# Shaping a nanobody interface with a Bifidobacterium MazG-domain protein

The target was a Bifidobacterium protein containing a putative MazG NTP pyrophosphohydrolase catalytic core domain.

Target sequence: MNKDKRHAVWRESIEKYGKTMQSIVCMEECSELIQAVSKRLRGKPDATDNLAEEMADVTICLYLLKEMYGITDAQLEEWIERKTARQSKRMQADDPFPKKEDK

Starting nanobody (VHH) sequence: QVQLVESGGGMVQPGGSLRLSCAASGFTFSDANMSWVRRAPGKGPEWVSSIFGQLRLILYADSVKGRFTISRDNAKNTLYLQMNSLKPEDTALYYCAKIAHASEGPPGDWGQGTQVTVSS

Predicted complex (target, then binder):
């Protein structure tokens, strides 16, 4: 299924279930992604089993949020470019973490 | 099978209080993310509050913040909504919901709702 057809399915889901319910779903999926990343950092036994799935769910949720709240790709691109440029400059200037002390 | 049963609704005067309960079964309650959603007559659903169990995170709609408190008792498998300083605008059918993990298919499981009516 191509990208345009996938987006049409998810746009239809907003019409069927409503903005409120789909917003709650988006919060749930973000919670699941946080938990999946946390499990990787903690080295839990099931850390490898669902991260890609949660990333996919949140990717879908980002599309839903754009549609429900009127966020354009141009708005997102502007923010991404601004943040990327800032990050590039910060990596050239300072280490964000303190260096290990020689004591 | 997931089952959610709301109770504790009723008629109160403005400024009054009510405590809603949601008895849950058919899933691991202590890990679940739970929400309260309300529907006023002739209107669509309005999110009220969510509790995210594993994150220990609680969120409220601005319209109820400071007046409503979501909580849970894992020993009784029960979700609560303490509603204080009630206003006529809070009149609605209140549902508890368990939001399903997958973004495919119908959102979550719902109870039948409990009616809250705030009138002078």
């Amino acid at each position: 299924m191509n990208k345009d057809k996938r987006h049409a399915v998810w746009r239809e889901s907003i019409e069927k279930y409503g903005k409120t319910m789909q917003s709650i779903v988006c919060m749930e999926e973000c919670s699941e992604l946080i938990q999946a990343v946390s499990k990787r950092l903690r080295g839990k036994p099931d850390a490898t089993d669902n991260l890609a799935e949660e990333m996919a769910d949140v990717t879908i949720c980002l599309y839903l949020l754009k549609e429900m709240y009127g966020i354009t790709d141009a708005q997102l691109e502007e923010w991404i470019e601004r943040k990327t440029a800032r990050q590039s400059k910060r990596m050239q200037a300072d280490d964000p973490f303190p260096k290990k002390e020689d004591k | 099978q997931v089952q959610l049963v709301e109770s504790g609704g009723g008629m109160v005067q403005p400024g009054g209080s009510l405590r809603l309960s949601c008895a849950a079964s058919g899933f691991t309650f202590s890990d679940a993310n739970m929400s309260w959603v309300r529907r006023a007559p002739g209107k669509g659903p309005e999110w009220v509050s969510s509790i995210f169990g594993q994150l220990r995170l609680i969120l409220y709609a601005d319209s109820v913040k400071g007046r409503f408190t979501i909580s849970r008792d894992n020993a009784k498998n029960t979700l609560y909504l303490q509603m204080n300083s009630l206003k006529p605008e809070d009149t609605a059918l209140y549902y508890c919901a368990k939001i399903a993990h997958a973004s495919e298919g119908p959102p979550g499981d719902w109870g039948q709702g409990t009616q809250v009516t705030v009138s002078s």

Residues are numbered sequentially along each chain, without an antibody numbering scheme. All structures and effects on binding were computational judgments from structure prediction, not measurements.

The site was helical, mixing exposed nonpolar target residues (M21, I24, M27, I34) with acidic ones (E28, E29, E32, D57). The starting nanobody hydrogen-bonded to target E28 through N33 in CDR1, while F52, Q54 and L55 in CDR2 covered the target from M27 to Q35. CDR3 reached target residues from Y17 to E32, as well as D57. Framework residues also took part: P45 lay against target T20, W47 against I24 and M27, and W110 against M21.

Each trial was built on and compared with the reference, the best design up to that point.

## Trial 1: S50I/L55G

S50I/L55G was predicted to impair binding, so the start remained the reference. Binder L55 had rested against target S31, I34 and Q35, while binder S50 only grazed target M27. Glycine removed that leucine surface, a plausible cost, but the variant could not be placed reliably enough to read its contacts.

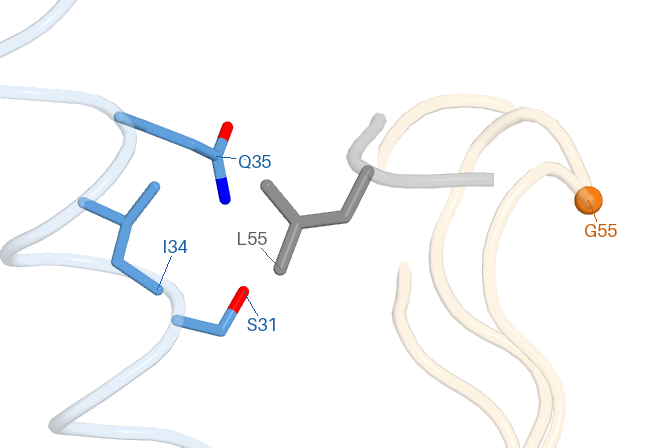
L55G, overlaid on the earlier pose, beside target S31, I34 and Q35, with the old side chain gray, the new orange and target residues blue. Each close-up shows one of several predicted models, with close polar atoms joined by dashes; the text follows the consensus of the predictions, so the two can differ.

## Trial 2: A102L

A102L was expected to enhance affinity and became the reference. In CDR3, alanine had hardly reached target E29. Leucine nestled among target W10, V25, E29, D57, I60 and C61, and its backbone hydrogen-bonded to E29. Binder V37 also gained contact with target M21. The larger side chain probably filled a partly hydrophobic pocket that alanine left empty.

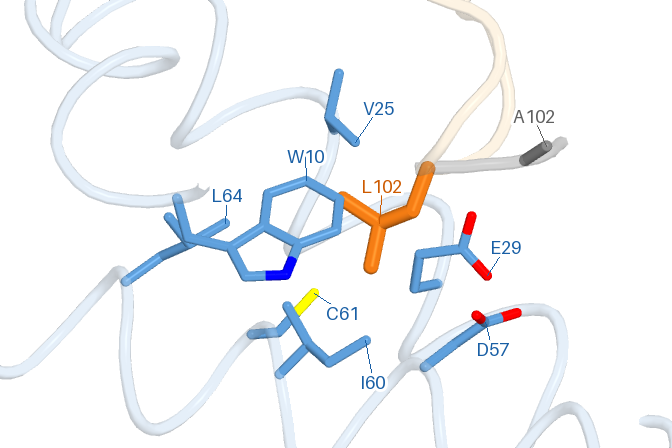
A102L among target W10, V25, E29, D57, I60, C61 and L64.

## Trial 3: S50L/G105S

With S50L/G105S, predicted affinity fell sharply, and neither mutation was kept. Both strengthened faint contacts: binder L50 met target M27, and binder S105 hydrogen-bonded to target Y17. However, binder L55, I99 and P107 lost their respective packing against target Q35, V25 and M21. Local gains may have come at the expense of the wider fit.

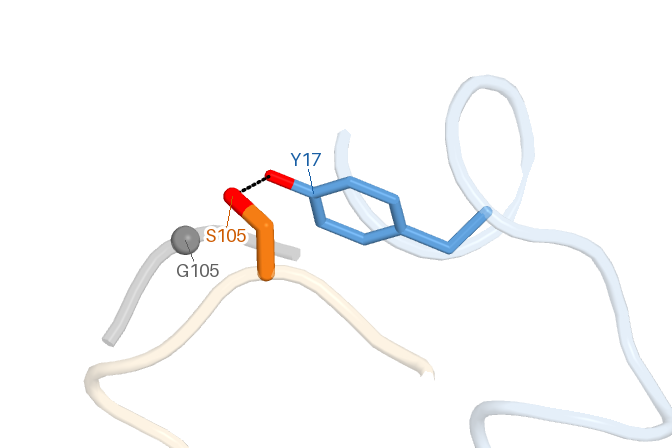
G105S beside target Y17.

## Trial 4: L55I/G108L

L55I/G108L improved the modelled interface, and both mutations were carried forward. Binder I55 retained leucine's contacts with target S31, I34 and Q35. In CDR3, L108 covered target M21 and I24, where glycine had made no lasting contact. Burying this nonpolar patch is a reasonable explanation, although the mutations were not separated. Among other shifts, binder H101 gained a hydrogen bond to target E32, while binder N33 lost one to target S31.

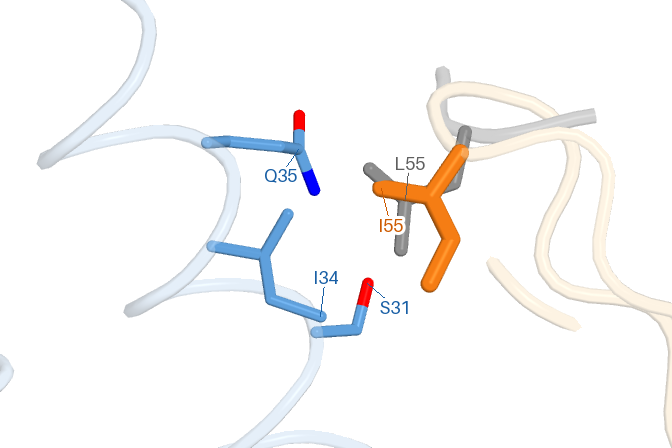
L55I beside target S31, I34 and Q35.

## Trial 5: I99F/S103D/G105R

I99F/S103D/G105R was expected to reduce affinity and was set aside. Binder I99 had spanned target I24, V25 and E28, whereas the bulkier phenylalanine met only I24. Binder R105 lacked glycine's backbone hydrogen bond to target Y17, and binder D103 found no steady partner. Any of these CDR3 changes could have contributed.

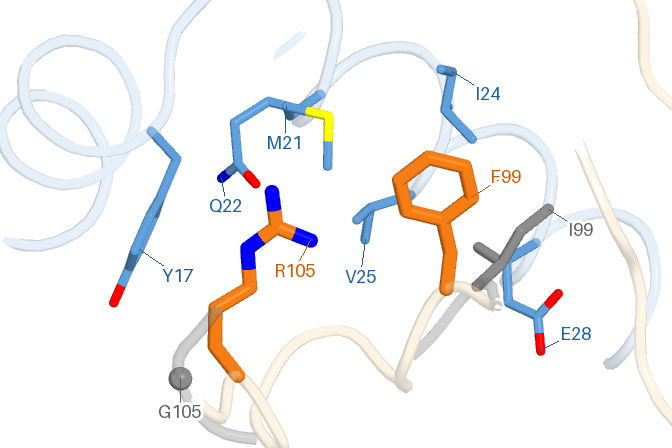
I99F and G105R with target Y17, M21, Q22, I24, V25 and E28.

## Trial 6: F52S/G105W/L108V

F52S/G105W/L108V was predicted to impair binding severely, leaving the reference unchanged. Previously, binder F52 had contacted target M27 and S31, G105 had bonded to target Y17, and L108 had covered target M21 and I24. Shrinking hydrophobic side chains while replacing glycine with tryptophan may have spoiled the fit, but no dependable pose emerged to show how.

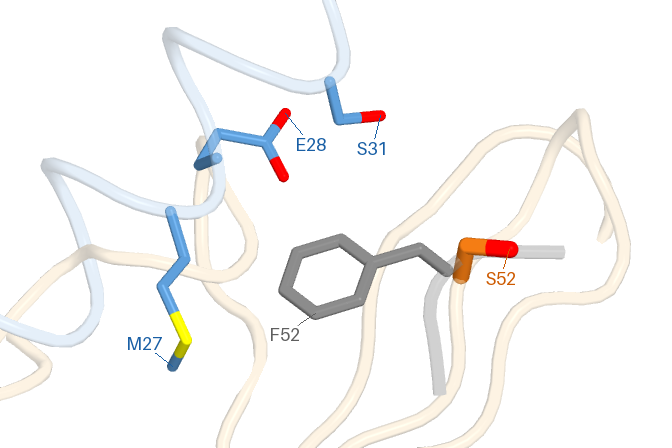
F52S, overlaid on the earlier pose, near target M27, E28 and S31.

## Trial 7: F52L/Q54K/S103R

F52L/Q54K/S103R brought a large fall in predicted affinity and was dropped. Binder R103 formed a salt bridge with target D57, and binder K54 preserved the contact with target Q35. Binder L52, though, only brushed target M27 and S31, and binder P107 lost target M21. The new charge pair apparently could not offset the other changes.

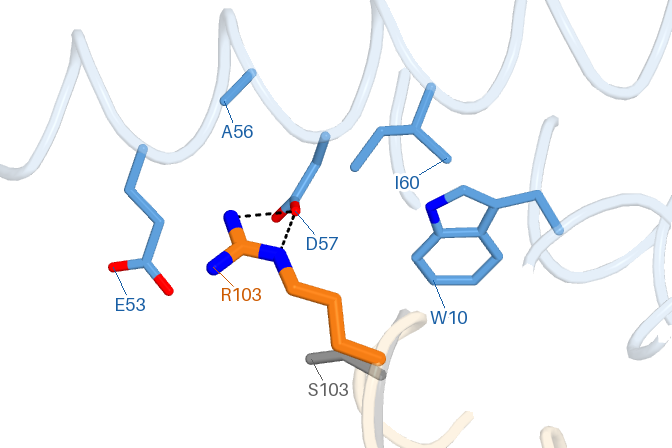
S103R with target W10, E53, A56, D57 and I60.

## Trial 8: L108Y

L108Y was expected to reduce affinity, so leucine stayed. Tyrosine kept contact with target M21 but gave up I24, and neighbouring binder P107 no longer packed against M21. This single mutation suggests that a branched aliphatic side chain fitted the patch better than a long, flat aromatic one.

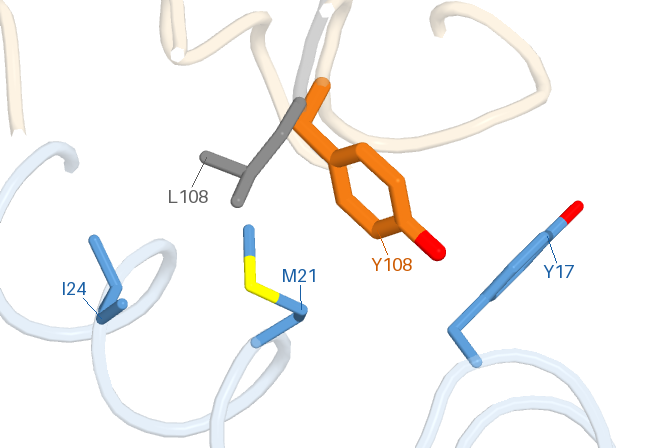
L108Y beside target Y17, M21 and I24.

## Trial 9: N33R/I99N/H101Y

With N33R/I99N/H101Y, the modelled interface deteriorated greatly, and the reference stood. Binder N33 and H101 had hydrogen-bonded to target E28 and E32, respectively, while binder I99 supplied nonpolar surface against target I24 and V25. The variant's placement was too uncertain to assign blame. Offering arginine to an acidic surface was not enough in this combination.

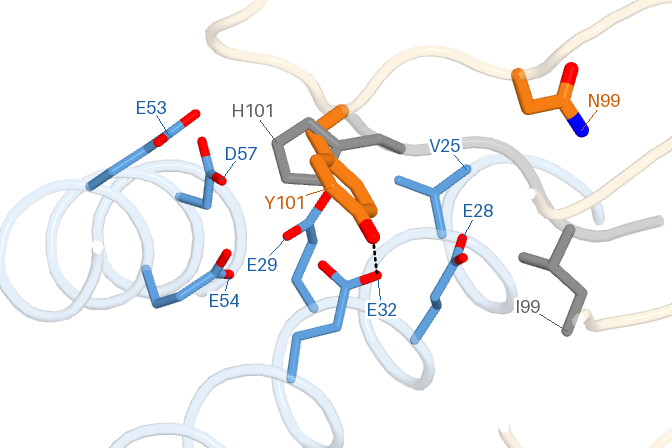
H101Y and I99N near target residues including V25, E28, E29, E32 and D57.

## Trial 10: I55P/L102F/G105A

I55P/L102F/G105A was predicted to impair binding substantially and was not retained. Binder F102 still occupied the pocket, reaching target L64, but lost leucine's contacts with W10 and D57 and the backbone bond to E29. Binder P55 lost target Q35, and binder A105 lacked the backbone bond to target Y17. Nonpolar bulk in the pocket seemingly did not compensate.

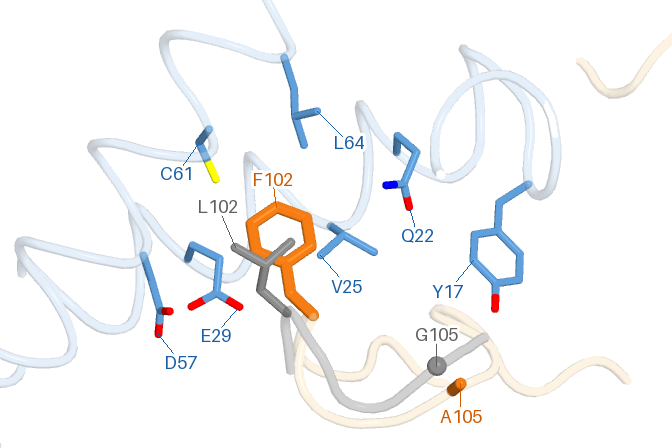
L102F and G105A with target residues including Y17, V25, E29, C61 and L64.

## Trial 11: N33Y/I55N/G105R

For N33Y/I55N/G105R, predicted affinity fell steeply, and the reference was unchanged. The mutations replaced the binder residues hydrogen-bonded to target E28 and Y17, and made the side chain facing target I34 polar. Each was a conceivable liability, but without a trustworthy pose the cause remained unresolved.

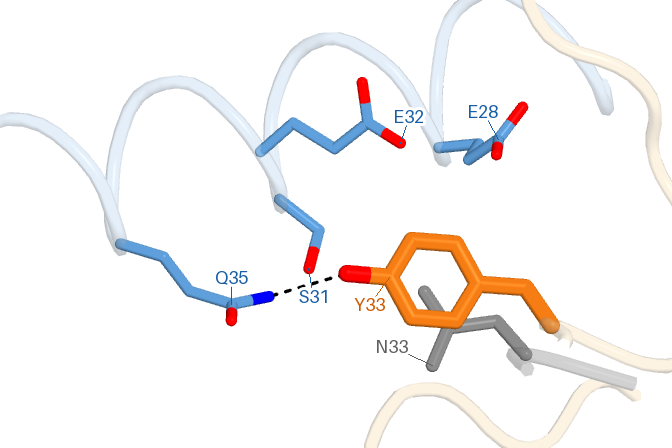
N33Y near target E28, S31, E32 and Q35.

## Trial 12: L102A/S103M/L108D

L102A/S103M/L108D was expected to reduce affinity greatly and was discarded. As binder A102 vacated the pocket, M103 moved in against target W10, V25, E29, I60, C61 and L64. Yet the backbone bond from binder position 102 was gone, and binder D108 no longer held target M21 or I24. Aspartate is poorly suited to such a nonpolar patch, so refilling the pocket probably repaired only part of the loss.

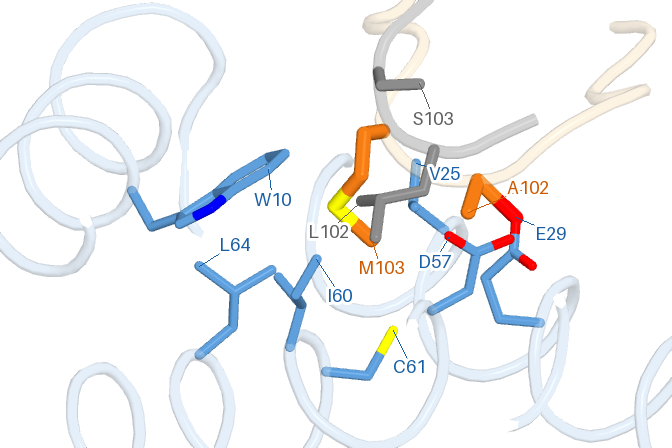
L102A and S103M among target W10, V25, E29, D57, I60, C61 and L64.

## Trial 13: G53V/A100R/G105D

G53V/A100R/G105D was predicted to improve binding and became the reference. Where binder G105 had offered only a backbone hydrogen bond, aspartate formed a salt bridge with target K16 while hydrogen-bonding to and resting against Y17. Binder V53 made no stable target contact, and binder R100 merely skimmed target E28 and E32. Binder N33 and I55 lost some packing. D105 is the most visible explanation for the gain, but its share was not isolated.

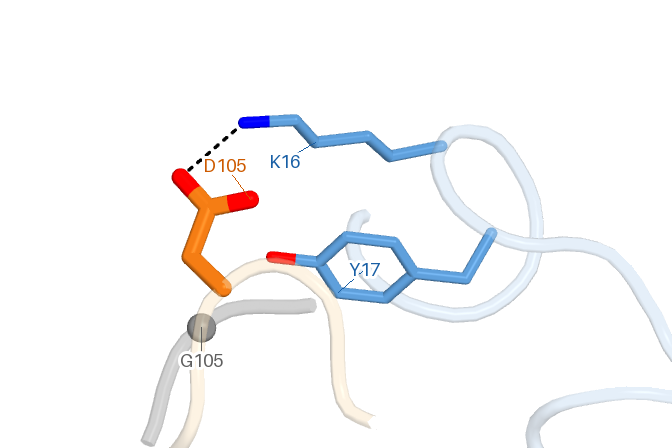
G105D beside target K16 and Y17.

## Trial 14: S35G/F52I/I55R

With S35G/F52I/I55R, the modelled interface deteriorated severely, and none of the mutations was kept. Binder F52 had lain against target M27 and binder I55 against target S31 and I34, while binder S35 scarcely reached target I24. Losing the ring and placing a charge beside I34 may have disrupted CDR2 packing, though no reliable arrangement of the complex was obtained.

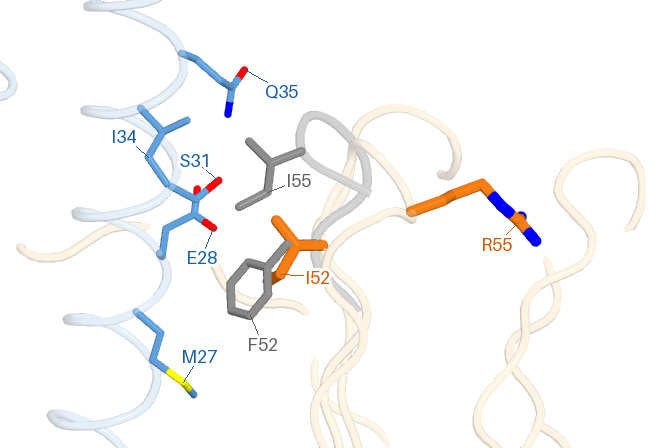
I55R and F52I, overlaid on the earlier pose, with target M27, E28, S31, I34 and Q35.

## Trial 15: S50L

S50L alone caused a large fall in predicted affinity, so serine stayed. Leucine pressed against target M27, which serine had only grazed, and binder F52 regained target S31. However, binder W47 lost its contact with M27, suggesting that leucine crowded an already occupied surface. This mutation could also account for trial 3, although different contacts were lost there.

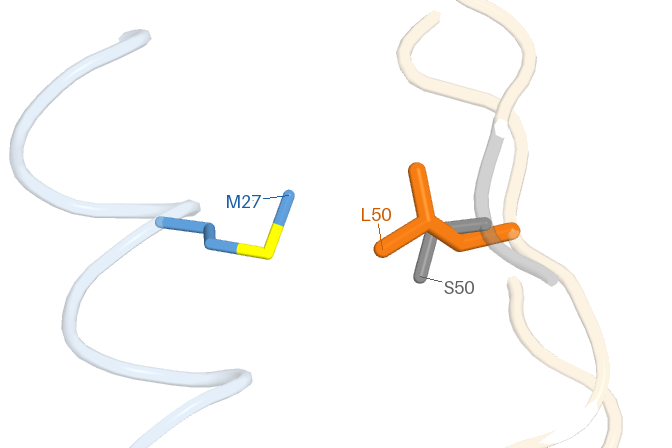
S50L beside target M27.

## Trial 16: Q54K/L102H/D105Y

Q54K/L102H/D105Y was expected to reduce affinity sharply and was set aside. Binder H102 hydrogen-bonded to target D57 but lost W10, V25 and C61, consistent with a polar ring fitting the pocket less well. Binder Y105 still touched target Y17, without the hydrogen bond or the K16 salt bridge. Binder K54 kept target Q35, making the CDR3 changes the likelier causes.

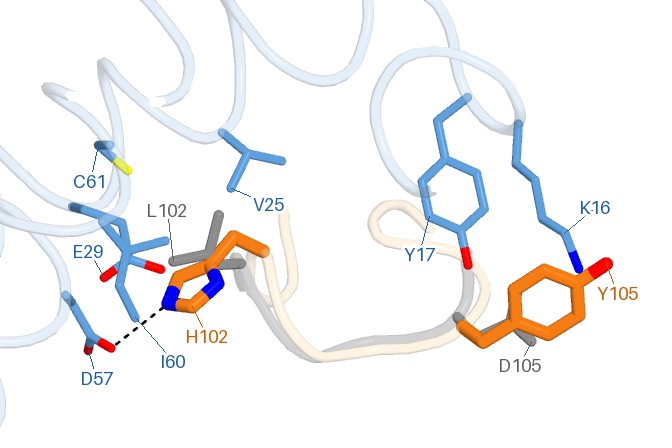
L102H and D105Y with target K16, Y17, V25, E29, D57, I60 and C61.

## Trial 17: F52L/L102A/D105G

F52L/L102A/D105G was predicted to impair binding greatly, and the reference held. Binder A102 kept the backbone bond to target E29 but left the pocket unfilled. Binder G105 lost the bonds to target K16 and Y17, and binder L52 met target S31 instead of M27. The result agreed with trial 2 in suggesting that position 102 needed its side chain as well as its backbone.

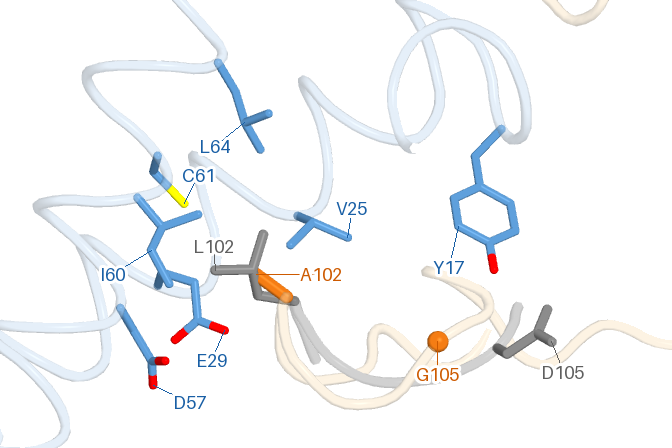
L102A and D105G with target Y17, V25, E29, D57, I60, C61 and L64.

## The best design and what the target favors

The design from trial 13 ranked highest. It carried G53V/L55I/A100R/A102L/G105D/G108L, had a confidently modelled interface, and was predicted to bind far better than the start.

Final sequence: QVQLVESGGGMVQPGGSLRLSCAASGFTFSDANMSWVRRAPGKGPEWVSSIFVQIRLILYADSVKGRFTISRDNAKNTLYLQMNSLKPEDTALYYCAKIRHLSEDPPLDWGQGTQVTVSS

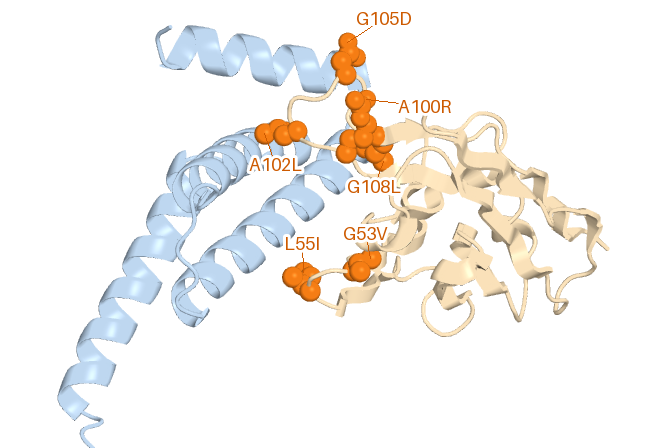
The final complex, with the target pale blue, the binder pale orange and side chains that differ from the start as orange spheres.

The predictions favor well-fitted aliphatic side chains in CDR3. The clearest evidence, from single mutations, supports leucine at binder position 102, in the pocket lined by target W10, V25, I60 and C61, and leucine over tyrosine at binder position 108, across target M21 and I24. With less certainty, they favor aspartate at binder position 105, facing target K16 and Y17.

Around these, the best model kept binder F52 and W47 against target M27, I55 against target I34, and I99 against target I24. Binder N33 and H101 supplied hydrogen bonds to the target's E28, E29 and E32. Support for these residues comes from contacts or combined mutations, so their individual importance is less clear.

The predictions argue against replacing the binder's small S50 with a bulky hydrophobic residue. They also disfavor combinations that put alanine or a ring at 102, polar or charged residues at 55, 99 or 108, or a smaller side chain at 52. A new contact is expected to help only when the surrounding fit largely survives.